The surface this binder covers on its target, a DUF4440 domain-containing protein, runs from the greasy face of the C-terminal helix, across a charged patch rich in arginine, to a cluster of aromatic and leucine side chains. The binder is a 79-residue, three-helix minibinder whose middle helix makes most of the contacts. Every structure and binding outcome here comes from a prediction model rather than from measurement.

The target sequence: MSLQTSPILTSNPTDEAAIRRILQQMVDAWKRGDGAAYAAVFTEDADYIAFNGTHFKGHQEIASSHQQLFDTFLKGTYLKGDIKSMRFLSPEIALVHANYGIVDSWRTEVSLMRESIETFVALKRNGEWLFTAFHITRVQHRNWLQWVLYAIALRFSR

The starting binder: GERRRKFAVARLAFSFFRRAVSRGESISDDDILFLADFLSSAYDDAAYSNDPDAKRQARFLKSAAKKVRDFYKAQQRRR

Modelled complex:
């Protein structure tokens, strides 16, 4: 067994660009309302956990669930945000954090109530980067519900 | 739970909005947009839910959000 003398790499520009490309493909697929393209950035065995805890497993579930959403609830919406960090755990594994939000077609900015934090695990297999895990949580601002009730009471209690 | 309470708060908020509109009260852009965003956030919750109640809540939320958006656009045109 040879000695391991190389440091653990924190980034690789080519690999970083590839991961940014598949994330952009995911964003573009959402804007087009294309569930199959949305799922295609994931491995066949990927775990996708939505902000409410719903778990979609693999291409079929990711594609069909999002196609249904893009045809109905999410029609005309788009994603806006950016990658906040990317850390390579190995040459073939990356941990990505991002901040995105769903934006209605008549709006241009992500609302505080629709902000989210995303965690991705990306894998390189056969020279190709894909996401194998995805977990999203909605950013909660402390006391937002109390603030909403209070604003309603003050504004409209007459 | 939390989702059911959010839907109830959305109905309450929208009812107060409608009352204010019917009375001709001044409603700031910030308050209109806040309500629109809250309704949209609740709609997202309904969209990802397999809850049997989700479709009923989604119909209300879609209609309410549209009315709030249309009111905002009308207010902008008067400026």
């Amino acid at each position: 067994m040879s000695l391991q003398t190389s440091p653990i790499l924190t980034s690789n520009p080519t690999d970083e660009a590839a991961i940014r490309r598949i994330l952009q493909q995911m964003v573009d697929a959402w804007k087009r309302g294309d569930g199959a393209a949305y799922a295609a950035v994931f491995t066949e065995d990927a775990d996708y956990i939505a902000f409410n805890g719903t778990h979609f497993k693999g291409h079929q579930e990711i594609a069909s669930s999002h196609q249904q959403l893009f045809d109905t609830f999410l029609k005309g919406t788009y994603l806006k945000g950016d990658i906040k960090s990317m850390r390579f755990l190995s040459p073939e594994i990356a941990l990505v954090h991002a901040n995105y939000g769903i934006v209605d077609s008549w709006r241009t900015e992500v609302s505080l109530m629709r902000e989210s934090i995303e965690t991705f695990v990306a894998l390189k297999r056969n020279g190709e980067w894909l996401f194998t895990a995805f977990h999203i949580t909605r950013v909660q601002h402390r006391n937002w519900l109390q603030w909403v009730l209070y604003a309603i009471a003050l504004r409209f209690s007459r | 739970g939390e989702r059911r309470r959010k839907f109830a708060v959305a109905r309450l908020a929208f009812s107060f909005f409608r009352r204010a509109v019917s009375r001709g009260e001044s409603i700031s852009d910030d308050d209109i947009l806040f309500l629109a965003d809250f309704l949209s956030s609740a709609y997202d919750d309904a969209a990802y839910s397999n809850d049997p109640d989700a479709k009923r809540q989604a119909r209300f939320l879609k209609s309410a959000a549209k009315k709030v958006r249309d009111f905002y656009k009308a207010q902008q045109r008067r400026r």

Each mutant carries one swap and is compared with the current lead, the best design so far.

Introduced into the starting binder, Y43R produces a predicted gain in binding. The tyrosine, on helix 2, simply leans against target F73. Arginine instead hydrogen-bonds to the F73 backbone and forms a salt bridge with target D104, which apparently outweighs sitting near the like charge of target R114. This mutant becomes the current lead.

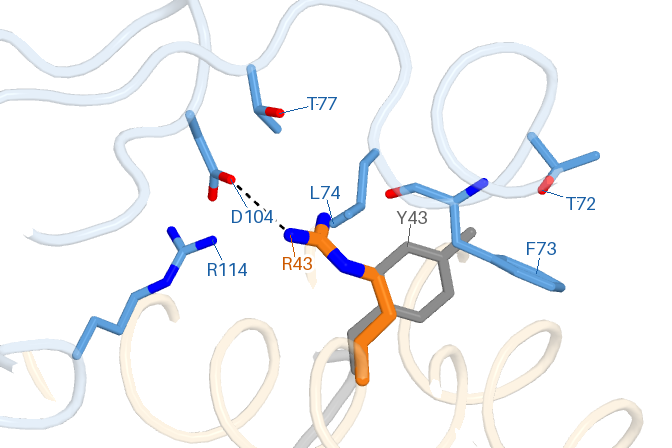
Y43R beside target F73, D104 and R114, with the old side chain gray, the new one orange and target residues blue. The close-ups each come from a single predicted structure, whose polar contacts are dashed; the text counts only contacts that most of the models share.

The F34D variant loses affinity in the model. On helix 2, the phenylalanine lies against target M113 and W147, whereas aspartate reaches only M113. The likely cost is trading a large hydrophobic ring for a charge that prefers water, and new contacts from binder V9 and L12 do not make up for it.

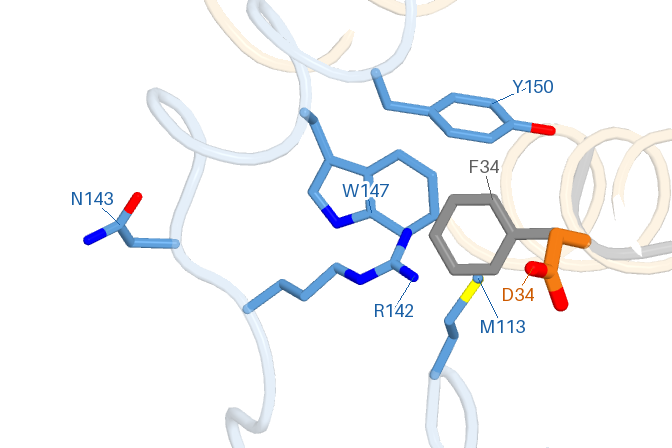
F34D with target M113, W147 and Y150.

With S41Y, the binder is expected to bind about as tightly. This helix 2 serine hydrogen-bonds to the target's M113 backbone and to R138. Tyrosine gives up those bonds but spreads over target M113, R114 and R138, so packing seems to compensate for the polar contacts. The serine stays.

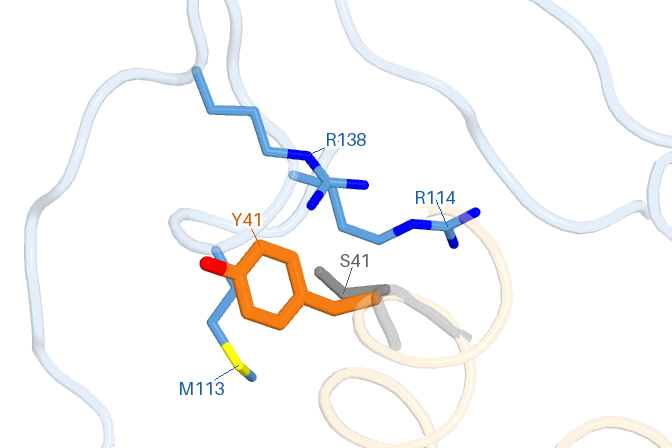
S41Y among target M113, R114 and R138.

The Y48H variant is predicted to keep the affinity of the current lead. From helix 2, the tyrosine nestles among target A50, F51, F56, L69 and L74 and hydrogen-bonds to H66. Histidine retains only the F51 and L69 packing, and a backbone hydrogen bond moves from target T54 to N52. A smaller ring appears sufficient, but it is not adopted.

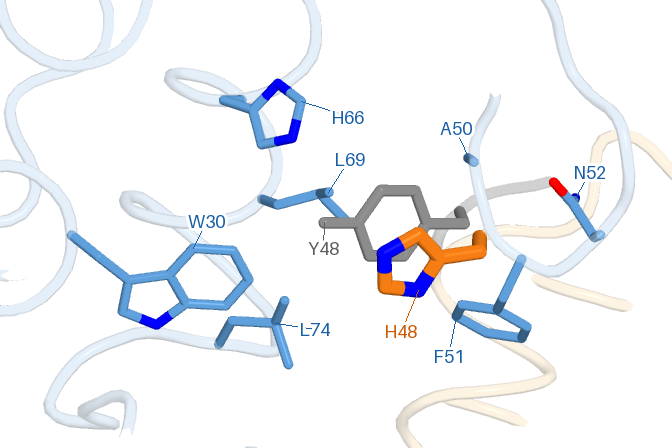
Y48H with target F51, N52, H66 and L69.

Placed in the current lead, A47S produces no net change in computed binding. Either side chain at this helix 2 position touches target F73, so the added hydroxyl seems tolerated, although binder Y48 loses its backbone hydrogen bond to target T54. Alanine is retained.

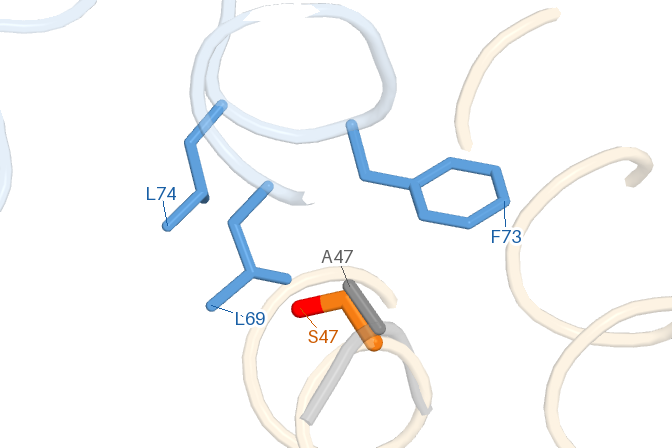
A47S near target L69, F73 and L74.

The R69K variant gains predicted affinity. Arginine and lysine both reach from helix 3 to lie against target W106, so the local contact does not explain the gain. Elsewhere, binder E2 picks up a hydrogen bond to target W144 and binder L33 meets target R107, while binder S41 loses its packing on target M113 and binder Y48 its backbone bond to target T54. The current lead now carries both Y43R and R69K.

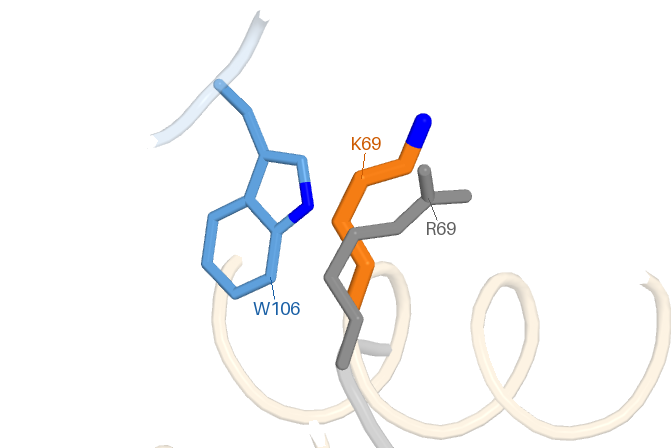
R69K next to target W106.

With E25Y, the binder is expected to bind less tightly. The glutamate sits in a loop and has no lasting contact with the target. Tyrosine finds target R158, but binder A13 and D31 lose their packing on target I152 and R155, and the bond from binder E2 to target W144 goes. Reaching for the end of the target chain may disturb the fit along its helix.

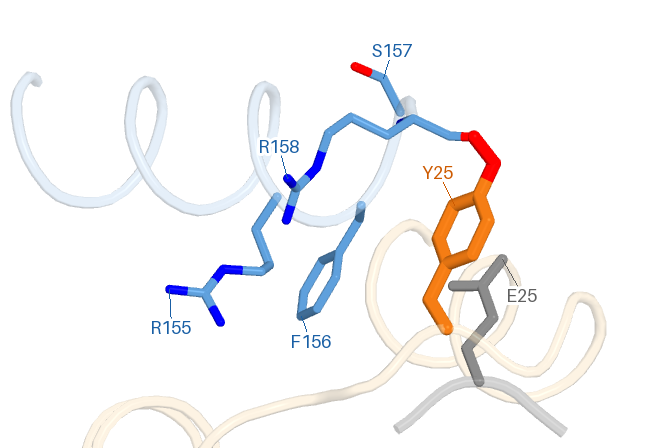
E25Y with target R155, F156 and R158.

The E2M variant should, by prediction, match the affinity of the current lead. At the start of helix 1, the glutamate touches and hydrogen-bonds to target W144, while methionine settles on neighbouring L145. It looks like an even exchange of a polar contact for a greasy one, and glutamate stays.

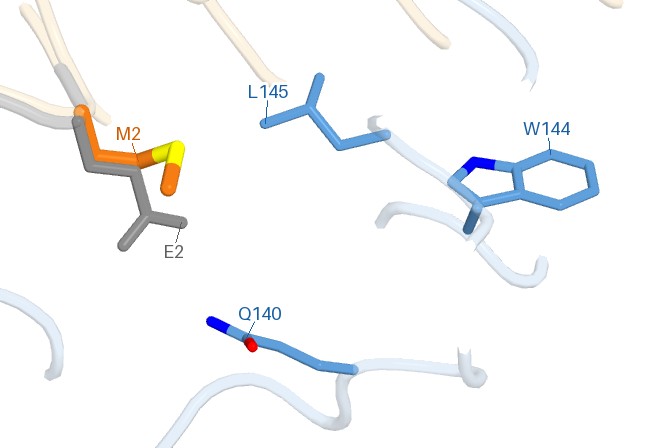
E2M beside target W144 and L145.

Introduced into the current lead, I27H leaves modelled binding essentially unchanged. The loop isoleucine only grazes target F156. Histidine makes fuller contact with that ring, but with no evident benefit, so the swap is not carried forward.

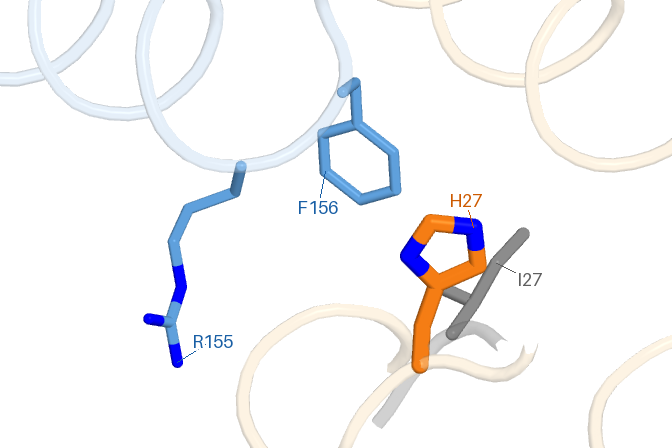
I27H near target R155 and F156.

The K69A variant keeps its predicted affinity. Even alanine touches target W106 from this helix 3 site, so neither the length nor the charge of lysine seems necessary. The earlier gain may owe more to removing arginine than to adding lysine. The current lead keeps K69.

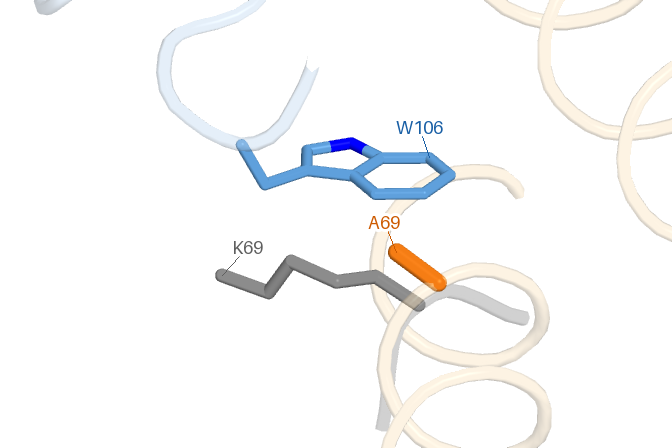
K69A next to target W106.

With D44M, the binder is expected to bind far less tightly. The helix 2 aspartate forms a salt bridge with target R114. Methionine abandons that for hydrophobic contact with target F51 and I102, and binder R43 stops packing against target F73. Leaving R114 without its countercharge probably costs much more than the new packing returns.

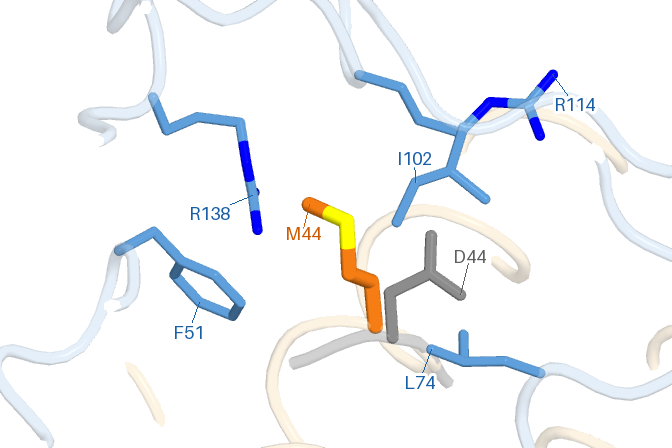
D44M among target F51, I102, R114 and R138.

The E25G variant is predicted to hold the affinity of the current lead. Neither residue engages the target steadily from this loop, and losing the hydrogen bond between binder E2 and target W144 makes little difference. Glutamate is kept, though it looks dispensable, which suggests that the trouble with tyrosine here is its added bulk.

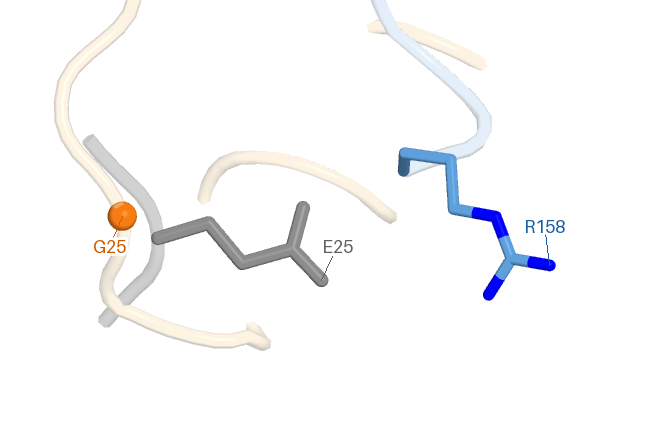
E25G with target R158.

Made in the current lead, Y48R produces a loss in predicted binding. Arginine reproduces most of what this helix 2 tyrosine does, lying against target A50, F51 and L69 and keeping the hydrogen bonds to N52 and H66. Only target L74 drops out, and histidine gives that up without penalty. The contacts therefore explain little; perhaps a flexible, charged side chain suits this largely hydrophobic pocket less well than a ring.

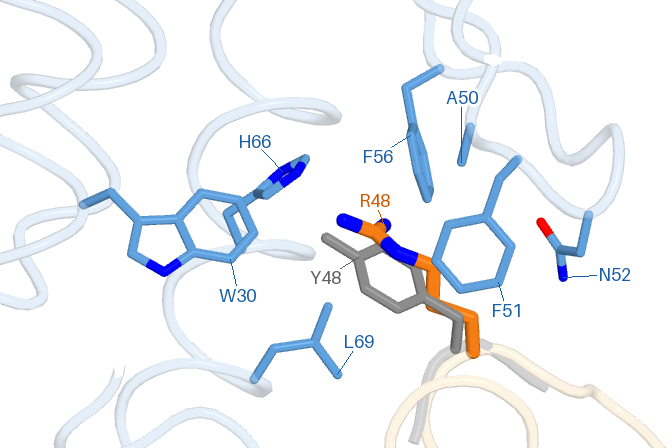
Y48R among target A50, F51, N52, H66 and L69.

The F38Y variant keeps its affinity in the model. Both rings sit on helix 2 against target M113, W144 and V148. The hydroxyl seems to be accommodated without finding a partner, and phenylalanine stays.

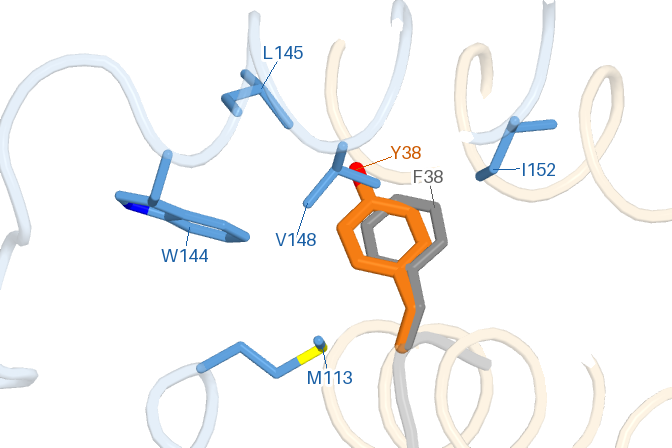
F38Y with target M113, W144 and V148.

With F17E, the binder is expected to bind much more weakly. The helix 1 phenylalanine rests on target F156, while glutamate makes no stable contact. The binder shifts on the target, and its F16 and K6 come away from target F156 and W144 respectively. The ring at 17 plausibly helps seat the whole of helix 1, a job a carboxylate is ill suited to.

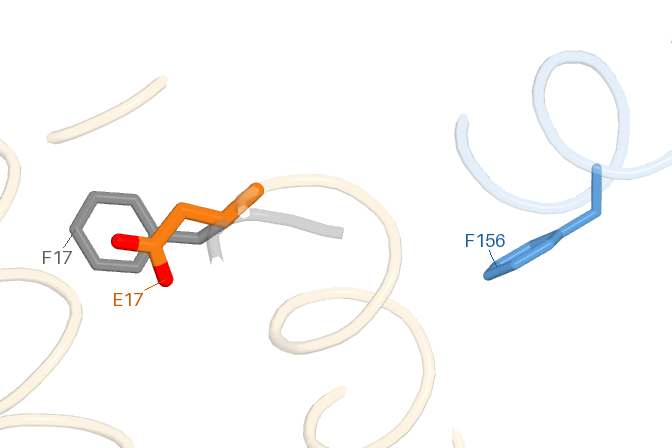
F17E beside target F156.

The F16Y variant is predicted to retain the affinity of the current lead. On helix 1, tyrosine preserves the phenylalanine's contact with target F156 and adds target I152. Either aromatic ring appears to serve on this hydrophobic face, so the current lead is unchanged.

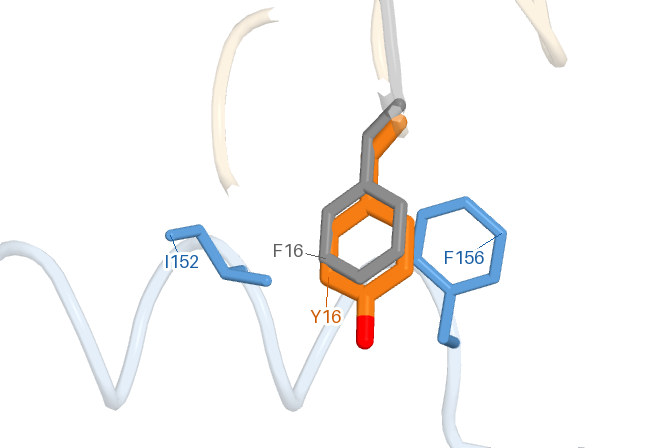
F16Y with target I152 and F156.

Introduced into the current lead, R5L produces no net change in predicted binding. The helix 1 arginine just brushes target L145, and leucine makes no consistent contact. The position seems peripheral to the interface, and the swap is left behind.

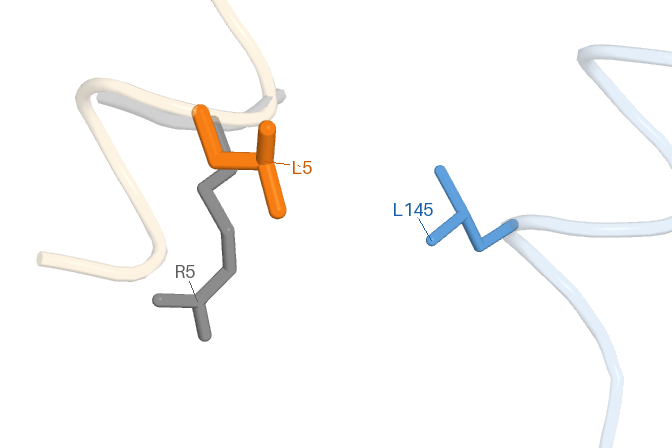
R5L near target L145.

The A58F variant suffers a large loss of predicted affinity. The helix 3 alanine sits against target F73. Phenylalanine touches it too, but binder R43 loses both its packing on F73 and its hydrogen bond to that residue's backbone. The larger ring probably crowds a spot where a methyl group leaves room for the arginine.

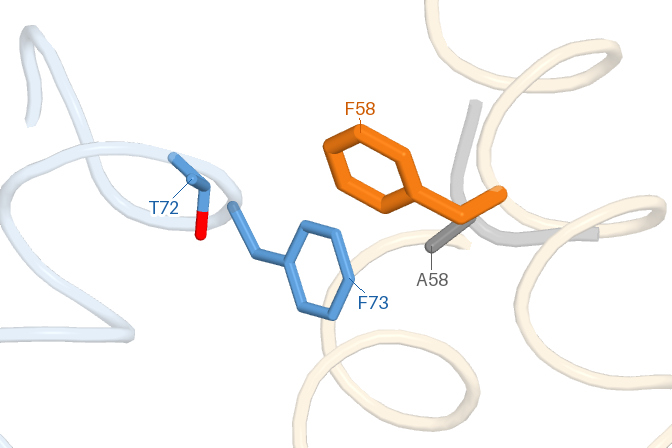
A58F beside target T72 and F73.

The best design overall carries Y43R and R69K. It is predicted to bind far better than the starting binder, and its interface is modelled with confidence.

Its sequence: GERRRKFAVARLAFSFFRRAVSRGESISDDDILFLADFLSSARDDAAYSNDPDAKRQARFLKSAAKKVKDFYKAQQRRR

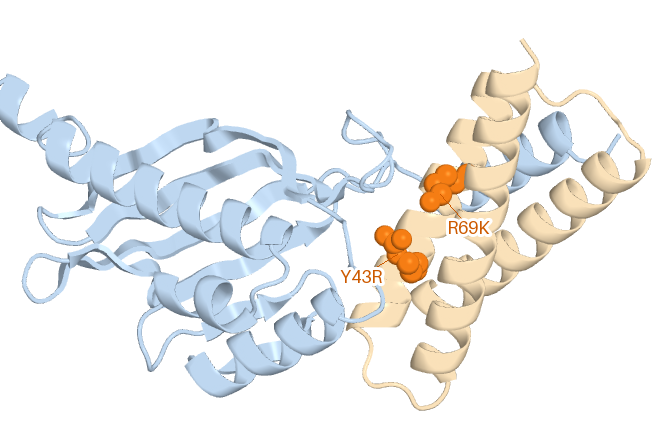
The final complex, with the target pale blue, the binder pale orange and the Y43R and R69K side chains as orange spheres.

The predictions favor a binder whose middle helix answers the target's charges. Binder D44 pairs with target R114, and an arginine at binder position 43 reaches both target D104 and the F73 backbone. Binder D31, D37 and D45 form salt bridges with target R155, R107 and R138, though no swap tests them. Along the target's C-terminal helix, the preference is for hydrophobic rings at binder positions 17 and 34, with phenylalanine or tyrosine serving about equally at 16 and 38. The pocket around target F51 and L69 accepts tyrosine or histidine at binder position 48. On helix 3, the models favor a small side chain at 58, facing target F73, and lysine or alanine over arginine at 69, facing target W106.

They disfavor acids in place of the binder's rings at 17 and 34, a hydrophobic replacement for D44, arginine at 48, and bulky aromatics at 58 or in the loop at 25. Extra contact at the rim brings no predicted gain in these mutants, so the better bet is to preserve the aromatic anchors and satisfy the charged patch.